# Side-chain replacements in a minibinder for a ParB-like nuclease

The target was a ParB-like nuclease from Sphingomonadaceae, possibly a single domain of it: MSTRNERRQRKKQLGRRVLDHPVTKRMKRNLREGGKAATEVFRLEGETPERHLYFDVYSMKKWAEAHGQLVVSTLCWERVNRMRSNGAIDEDRLANHTTKQQMEPIIIGIDAAGPGEDQILDGSHRFFAYAMAASAAGMEGAPLPLPAYALEPAEWRQFLIPRFIAKAMRFDETDDDMSADVADGFRA

The starting design was a 64-residue minibinder: MEFPEKYVQYIDENGELRHRWEPMSEEERRRRMALARRVKRREYGEDGDEVLLEWLRAFAEFRQ

The site centered on the target's alanine-rich helix from His125 to Ala137 and the following stretch through Pro145, which includes Met139 and Leu144. A more polar region, from Ala88 to Met103, lay alongside. Nothing was measured experimentally; all structures and binding effects were computational predictions.

A script chose the replacements, and each candidate was compared with the baseline, the best design so far. The starting design, which served as the first baseline, could not be placed on the target with confidence.

## Phe62Glu

Phe62Glu was predicted to impair binding. It exchanged an aromatic ring in the binder's second helix for a negative charge. Neither version docked reliably, so no particular contact could be blamed, and phenylalanine stayed.

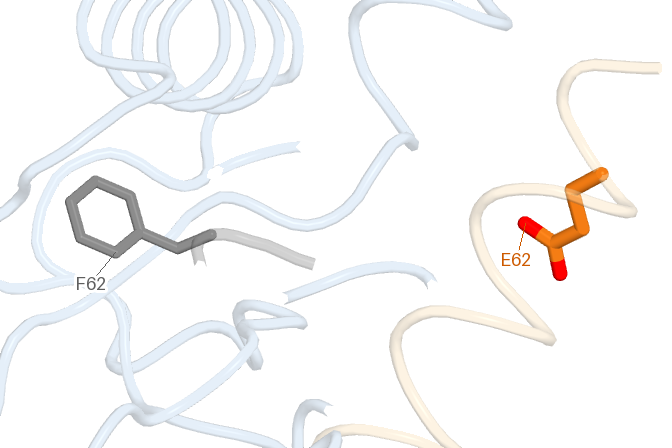
Phe62Glu in superposition, with the old side chain gray and the new one orange; target residues, blue in these close-ups, are too distant to appear. Throughout, dashed lines are the polar contacts of just the one model drawn; the text follows the consensus of the predictions, so the two can differ.

## Arg32Gly

For Arg32Gly, the prediction was unfavorable. Glycine removed a long, charged side chain from the binder's first helix and tends to loosen helices, but without a dependable pose the cause remained open. Arginine was retained.

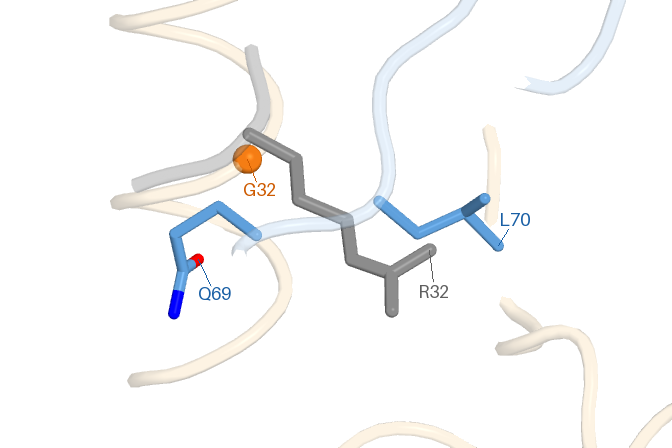
Arg32Gly in superposition, with target Gln69 and Leu70.

## Trp21Phe

The Trp21Phe candidate was computed to destabilize binding. The binder's second strand kept an aromatic ring but lost some bulk and a hydrogen-bond donor. No trustworthy contacts were available to explain the result, and the baseline stood.

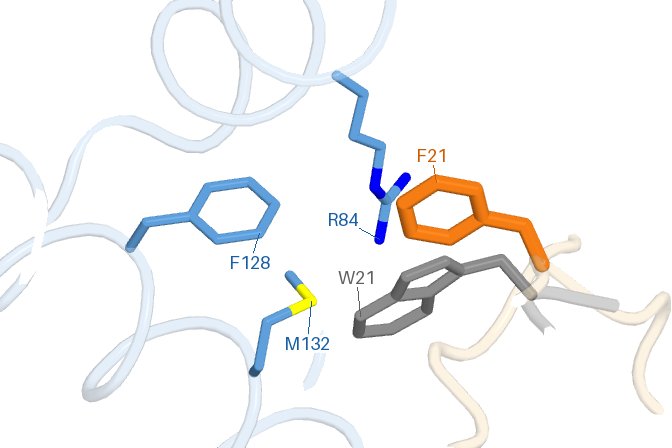
Trp21Phe in superposition, with target Arg84, Phe128 and Met132.

## Gln9Arg + Val39Met + Glu50Ala

With Gln9Arg + Val39Met + Glu50Ala introduced, binding was expected to weaken. These replacements added a positive charge to the binder's first strand, lengthened a nonpolar side chain in its first helix and removed a negative charge from its second helix. Their effects could not be separated, the pose remained uncertain, and none was kept.

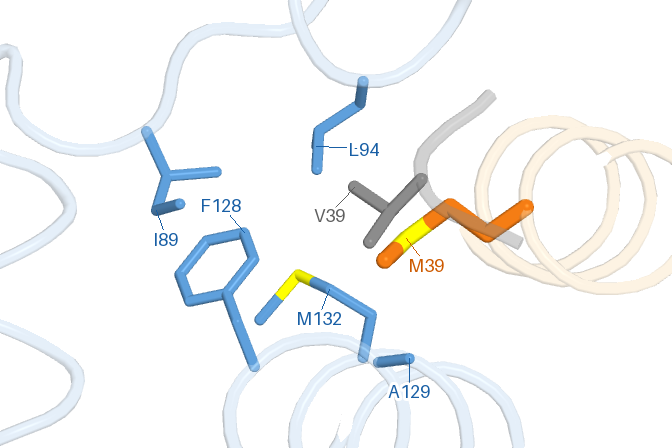
Val39Met with target Ile89, Leu94, Phe128, Ala129 and Met132.

## Tyr7Lys

Tyr7Lys impaired predicted binding. A flexible, charged chain took the place of an aromatic ring in the binder's first strand. With docking still unresolved, there was no structural explanation, and the starting design remained the baseline.

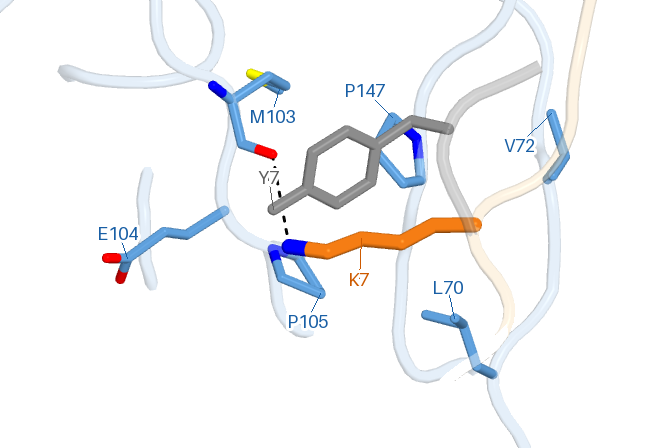
Tyr7Lys in superposition, with target Leu70, Val72, Met103 and Pro147 among the neighbors.

## Glu43Met

The prediction for Glu43Met was strongly favorable. The binder now adopted a confident pose, with Met43 of its first helix resting against target His97, His125, Arg126 and Ala129. A flexible, uncharged side chain plausibly fitted among these residues without the cost of stripping water from a carboxylate, although glutamate had given no reliable pose for comparison. This candidate became the baseline.

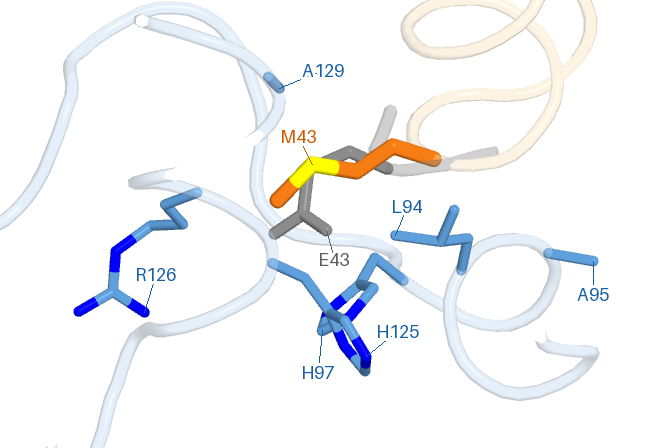
Glu43Met with target Leu94, His97, His125, Arg126 and Ala129.

## Tyr44Leu

Tyr44Leu was computed to be strongly destabilizing for binding. Tyr44, in the binder's first helix, had lain against target Thr99, and with leucine the confident pose disappeared. The broad ring and its hydroxyl may have suited that polar loop better than a branched aliphatic group. Tyrosine stayed.

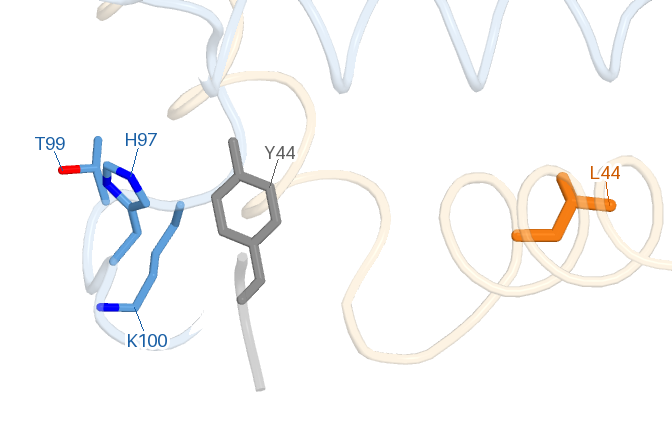
Tyr44Leu in superposition, with target His97, Thr99 and Lys100.

## Asp47Asn

When Asp47Asn was introduced, predicted binding weakened greatly. Asp47, in the binder's second helix, had made no persistent contact with the target, yet its neutral counterpart left the binder without a reliable pose. The contacts did not explain this loss, and the replacement was dropped.

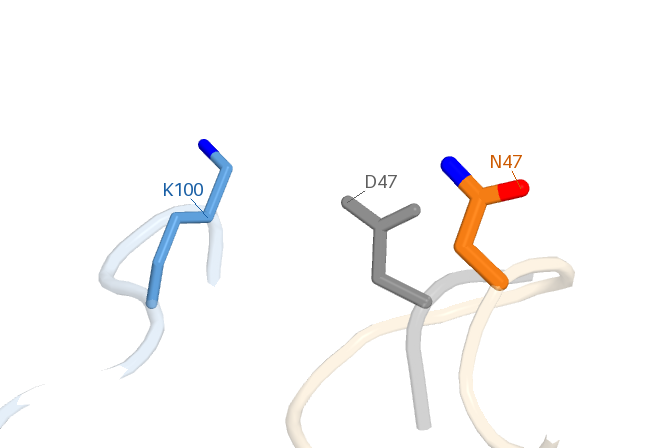
Asp47Asn in superposition, with target Lys100.

## Val39Ile

Val39Ile was predicted to impair binding severely. Val39, in the binder's first helix, had nestled against target Phe128, Ala129 and Met132, a nonpolar patch well matched to its chemistry. Isoleucine added only one carbon, but docking became uncertain. The extra bulk may have been awkward in this baseline's arrangement, and valine was retained.

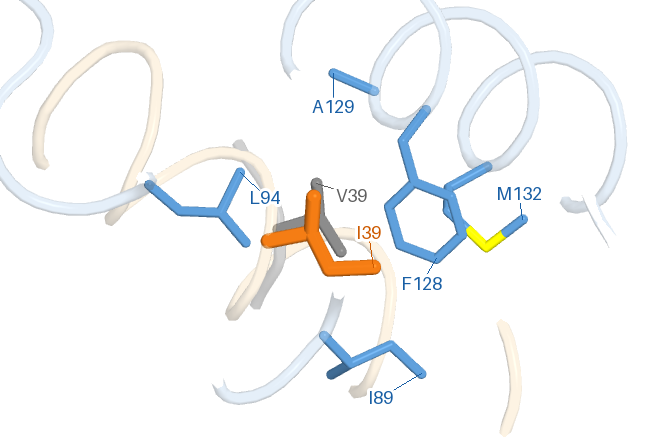
Val39Ile in superposition, with target Ile89, Leu94, Phe128, Ala129 and Met132.

## Met33His + Ala36Arg + Leu56Phe

For Met33His + Ala36Arg + Leu56Phe, the prediction was strongly unfavorable. In the binder's first helix, Met33 had contacted target Ala136, and Ala36 had met target Met132. Leu56, in the second helix, had grazed target Ala133, Ala136 and Ala137. The candidate brought polarity, charge and bulk to this nonpolar face and no longer docked reliably. No replacement could be singled out, and all were discarded.

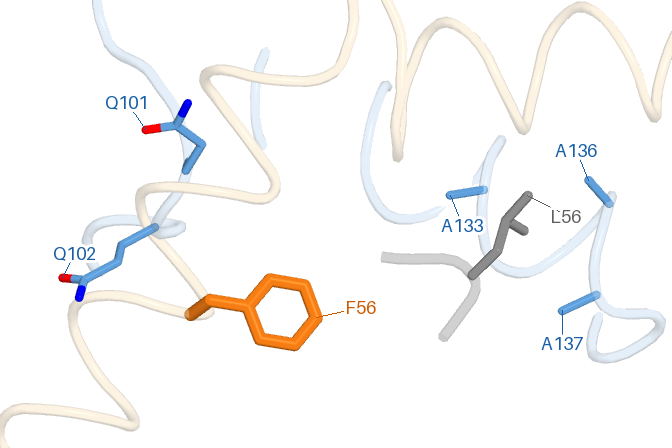
Leu56Phe in superposition, with target Gln101, Gln102, Ala133, Ala136 and Ala137.

## Lys6Arg + Val39Ile + Phe62Tyr

The Lys6Arg + Val39Ile + Phe62Tyr candidate was computed to destabilize binding greatly. Binder Lys6 had brushed target Gly138, Val39 had occupied the patch around target Phe128, and Phe62 had covered target Met139, Leu144 and Pro145. No dependable pose survived. Because Val39Ile alone had already done this, the result said little about the other replacements. The baseline stood.

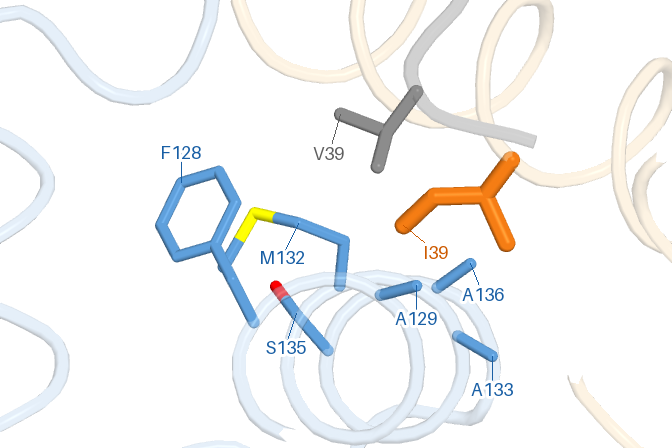
Val39Ile in superposition, with target Phe128, Ala129, Met132 and Ala133 among the neighbors.

## Lys6Val

With Lys6Val in the binder's first strand, binding was expected to weaken sharply. The shorter, uncharged residue left the pose unresolved. Lysine's glancing contact with target Gly138 hardly accounted for so large an effect. Lys6 was kept.

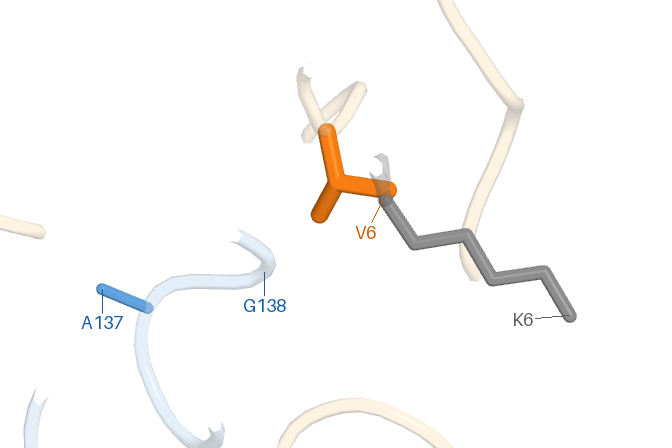
Lys6Val in superposition, with target Ala137 and Gly138.

## Val39Ile + Lys40Phe + Arg57Glu

Val39Ile + Lys40Phe + Arg57Glu improved predicted binding. Binder Ile39 kept valine's contacts with target Phe128 and Ala129, gave up Met132, and reached Glu91 and Leu94. Next to it, Phe40 lay across target Ala129 and Ala133, whereas lysine had met only Ala129. Position 57, in the second helix, made no lasting target contact with either charge. Elsewhere, binder Lys6 settled against target Gly138.

Small alanine side chains leave a shallow nonpolar surface that an aromatic ring can cover, making Phe40 a plausible contributor, but it was never tested alone. Since Val39Ile by itself had lowered predicted binding, its effect apparently depended on the accompanying replacements. All three were carried into the new baseline.

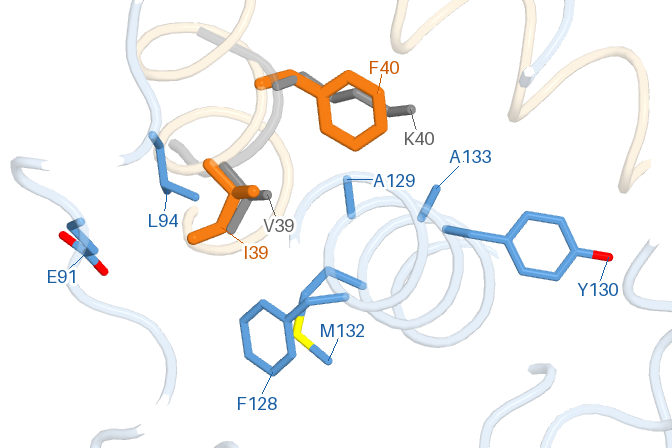
Val39Ile + Lys40Phe with target Glu91, Leu94, Phe128, Ala129, Met132 and Ala133.

## Phe3Val + Arg32Tyr + Arg63Tyr

The prediction for Phe3Val + Arg32Tyr + Arg63Tyr was strongly unfavorable. Phe3, in a binder loop, had rested on target Ala137. Binder Arg32 had hydrogen-bonded to the backbone of target Ser135 while lying against Ser135 and Ala136. Arg63, in the binder's second helix, had bonded to the backbone of target Ala137 and touched Met139.

The candidate docked differently: Val3 and Tyr63 made no steady contact, and Tyr32 met target Thr74, Pro143 and Pro145. Arginine suits the exposed carbonyls at a helix end, so losing those bonds may have contributed, though the replacements were not separated. None was kept.

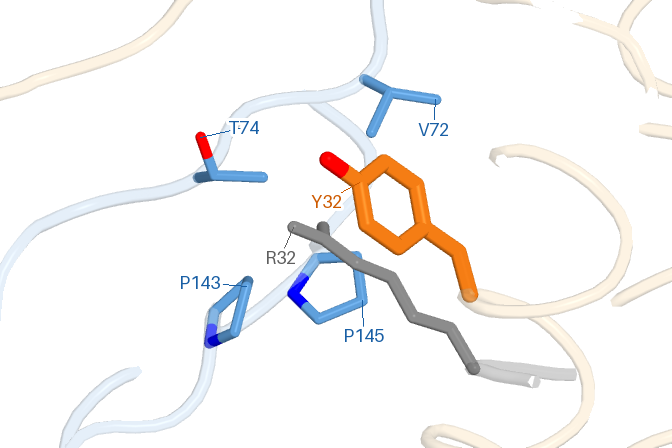
Arg32Tyr in superposition, with target Val72, Thr74, Pro143 and Pro145.

## Arg32Asp + Ile39Met + Phe62Trp

Arg32Asp + Ile39Met + Phe62Trp was computed to be strongly destabilizing for binding. Binder Asp32 still touched target Ala136 but lost the hydrogen bond to Ser135, as expected of a carboxylate facing a carbonyl. Met39 kept target Leu94 and Phe128, trading Glu91 and Ala129 for Met132. Trp62 extended phenylalanine's footprint to target Ala142 and Pro143, and binder Gln9 gained a hydrogen bond to the backbone of target Gly141.

Meanwhile, binder Leu35 and Ala36 parted from target Met132, and binder Arg42 from target Leu94. Wider coverage of the loop apparently did not offset the losses along the binder's first helix. The baseline stood, with no single replacement shown to be responsible.

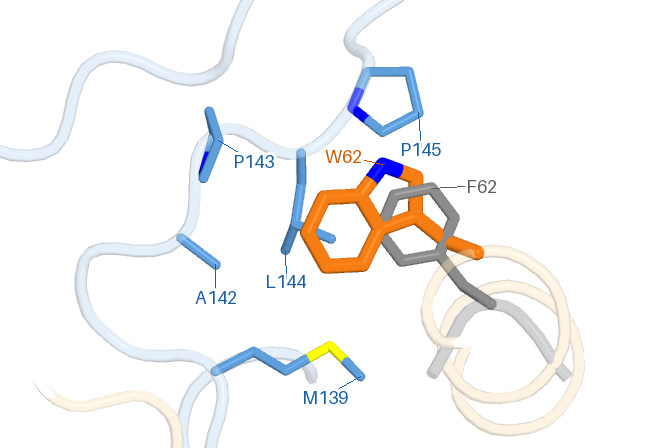
Phe62Trp with target Met139, Ala142, Pro143, Leu144 and Pro145.

## Met43Asp

When Met43Asp was introduced, predicted binding improved. Binder Met43 had by then been lying against target Leu94, His97, His125 and Ala129, with a backbone-to-backbone hydrogen bond to His97. Asp43 instead contacted target Arg93 and formed a salt bridge with it.

The neighbors adjusted too. Binder Arg38 switched its salt bridge from target Glu91 to Asp90, Arg42 bonded to the backbone of target Ala88, and Leu35 reached target Ile89, while Ile39 left target Glu91 and Leu94. Since the original glutamate was also acidic, charge alone could not explain the gain. Aspartate's shorter reach, or the replacements acquired in between, may have permitted this pairing. The candidate became the baseline.

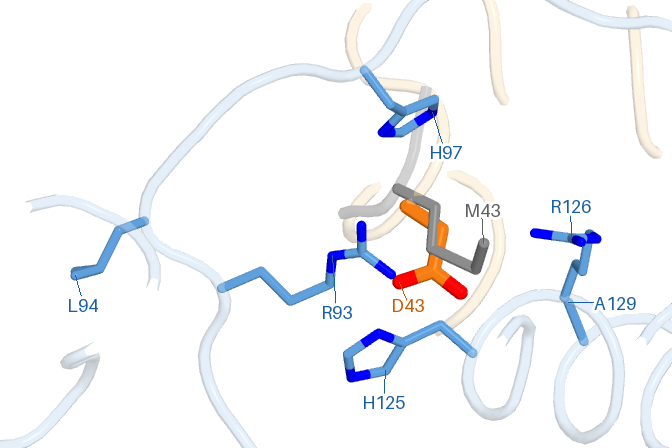
Met43Asp with target Arg93, Leu94, His97, His125, Arg126 and Ala129.

## Arg32Tyr

Arg32Tyr on its own was predicted to impair binding severely. The binder lost its confident pose, in which Arg32 had bonded to the backbone of target Ser135 and lain against Ser135 and Ala136. This isolated replacement supported the inference that arginine's reach and hydrogen-bond donors suited the end of the target helix. Arginine stayed.

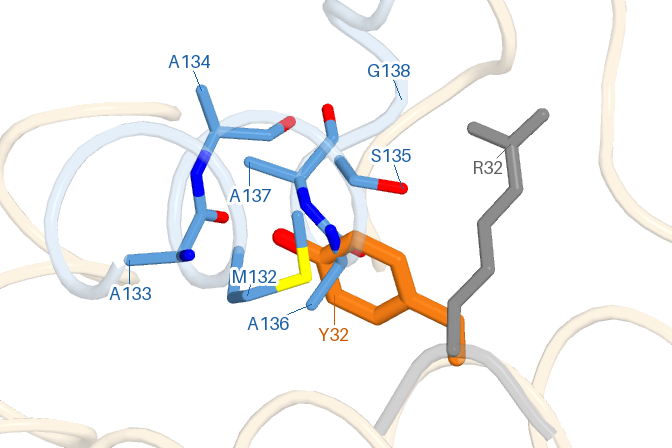
Arg32Tyr in superposition, with target residues Met132 through Gly138.

## Arg38Asn + Phe59His + Arg63Lys

For Arg38Asn + Phe59His + Arg63Lys, the prediction was strongly unfavorable. Binder Arg38 had paired with target Asp90, and Arg63 had bonded to the backbone of target Ala137. Phe59, in the binder's second helix, had sat among target Tyr130, Ala133, Ala134, Ala137, Met139 and Leu144. The candidate removed a salt-bridging charge, changed a hydrogen-bond donor and put a polar ring in a nonpolar pocket. Any of these could have cost it a reliable pose, and none was kept.

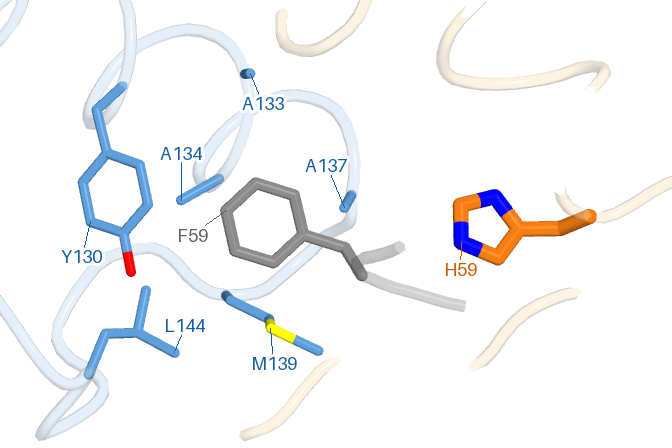
Phe59His in superposition, with target Tyr130, Ala133, Ala134, Ala137, Met139 and Leu144.

## The resulting design and the target's preferences

The best design carried Val39Ile + Lys40Phe + Glu43Asp + Arg57Glu. It had a confidently modelled interface and far better predicted binding than the starting design.

Its sequence was: MEFPEKYVQYIDENGELRHRWEPMSEEERRRRMALARRIFRRDYGEDGDEVLLEWLEAFAEFRQ

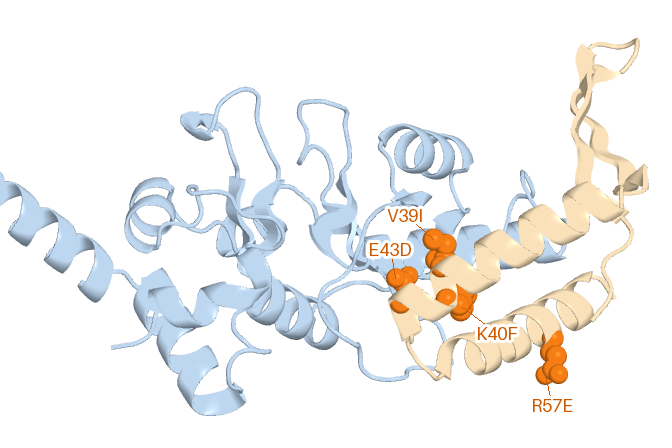
The whole final complex, with the target pale blue, the binder pale orange and the side chains that differ from the start as orange spheres.

The predictions favored nonpolar coverage of the target's alanine-rich helix. Binder Ile39 and Phe40 covered the area around target Phe128, Ala129 and Ala133, while Leu35 and the small Ala36 met target Met132. From the second helix, Leu52, Trp55, Leu56 and Phe59 converged on target Ala133, with Trp55 also bonding to the backbone of target Gln101. Binder Tyr7, Trp21, Phe59 and Phe62 surrounded target Met139 with aromatic rings, and Tyr7 made a backbone hydrogen bond to target Gly138. Several of these positions were never varied alone, so their roles were inferred from the model.

At the edges, the predictions favored well-placed polar partners. These were binder Arg32 and Arg63 for the backbone of target Ser135 and Ala137, Arg38 for target Asp90, and Arg42 for the backbone of target Ala88 and Glu91. Binder Asp43 paired with target Arg93, and Asp47 ultimately hydrogen-bonded to target Thr99.

The predictions argued against replacing binder Arg32, against shortening Lys6 to valine, exchanging Tyr44 for leucine or neutralizing Asp47, and, less directly, against putting polar or charged groups on the nonpolar face. At positions 39 and 43, they favored judging a side chain by its exact size and its surroundings as well as its chemical class.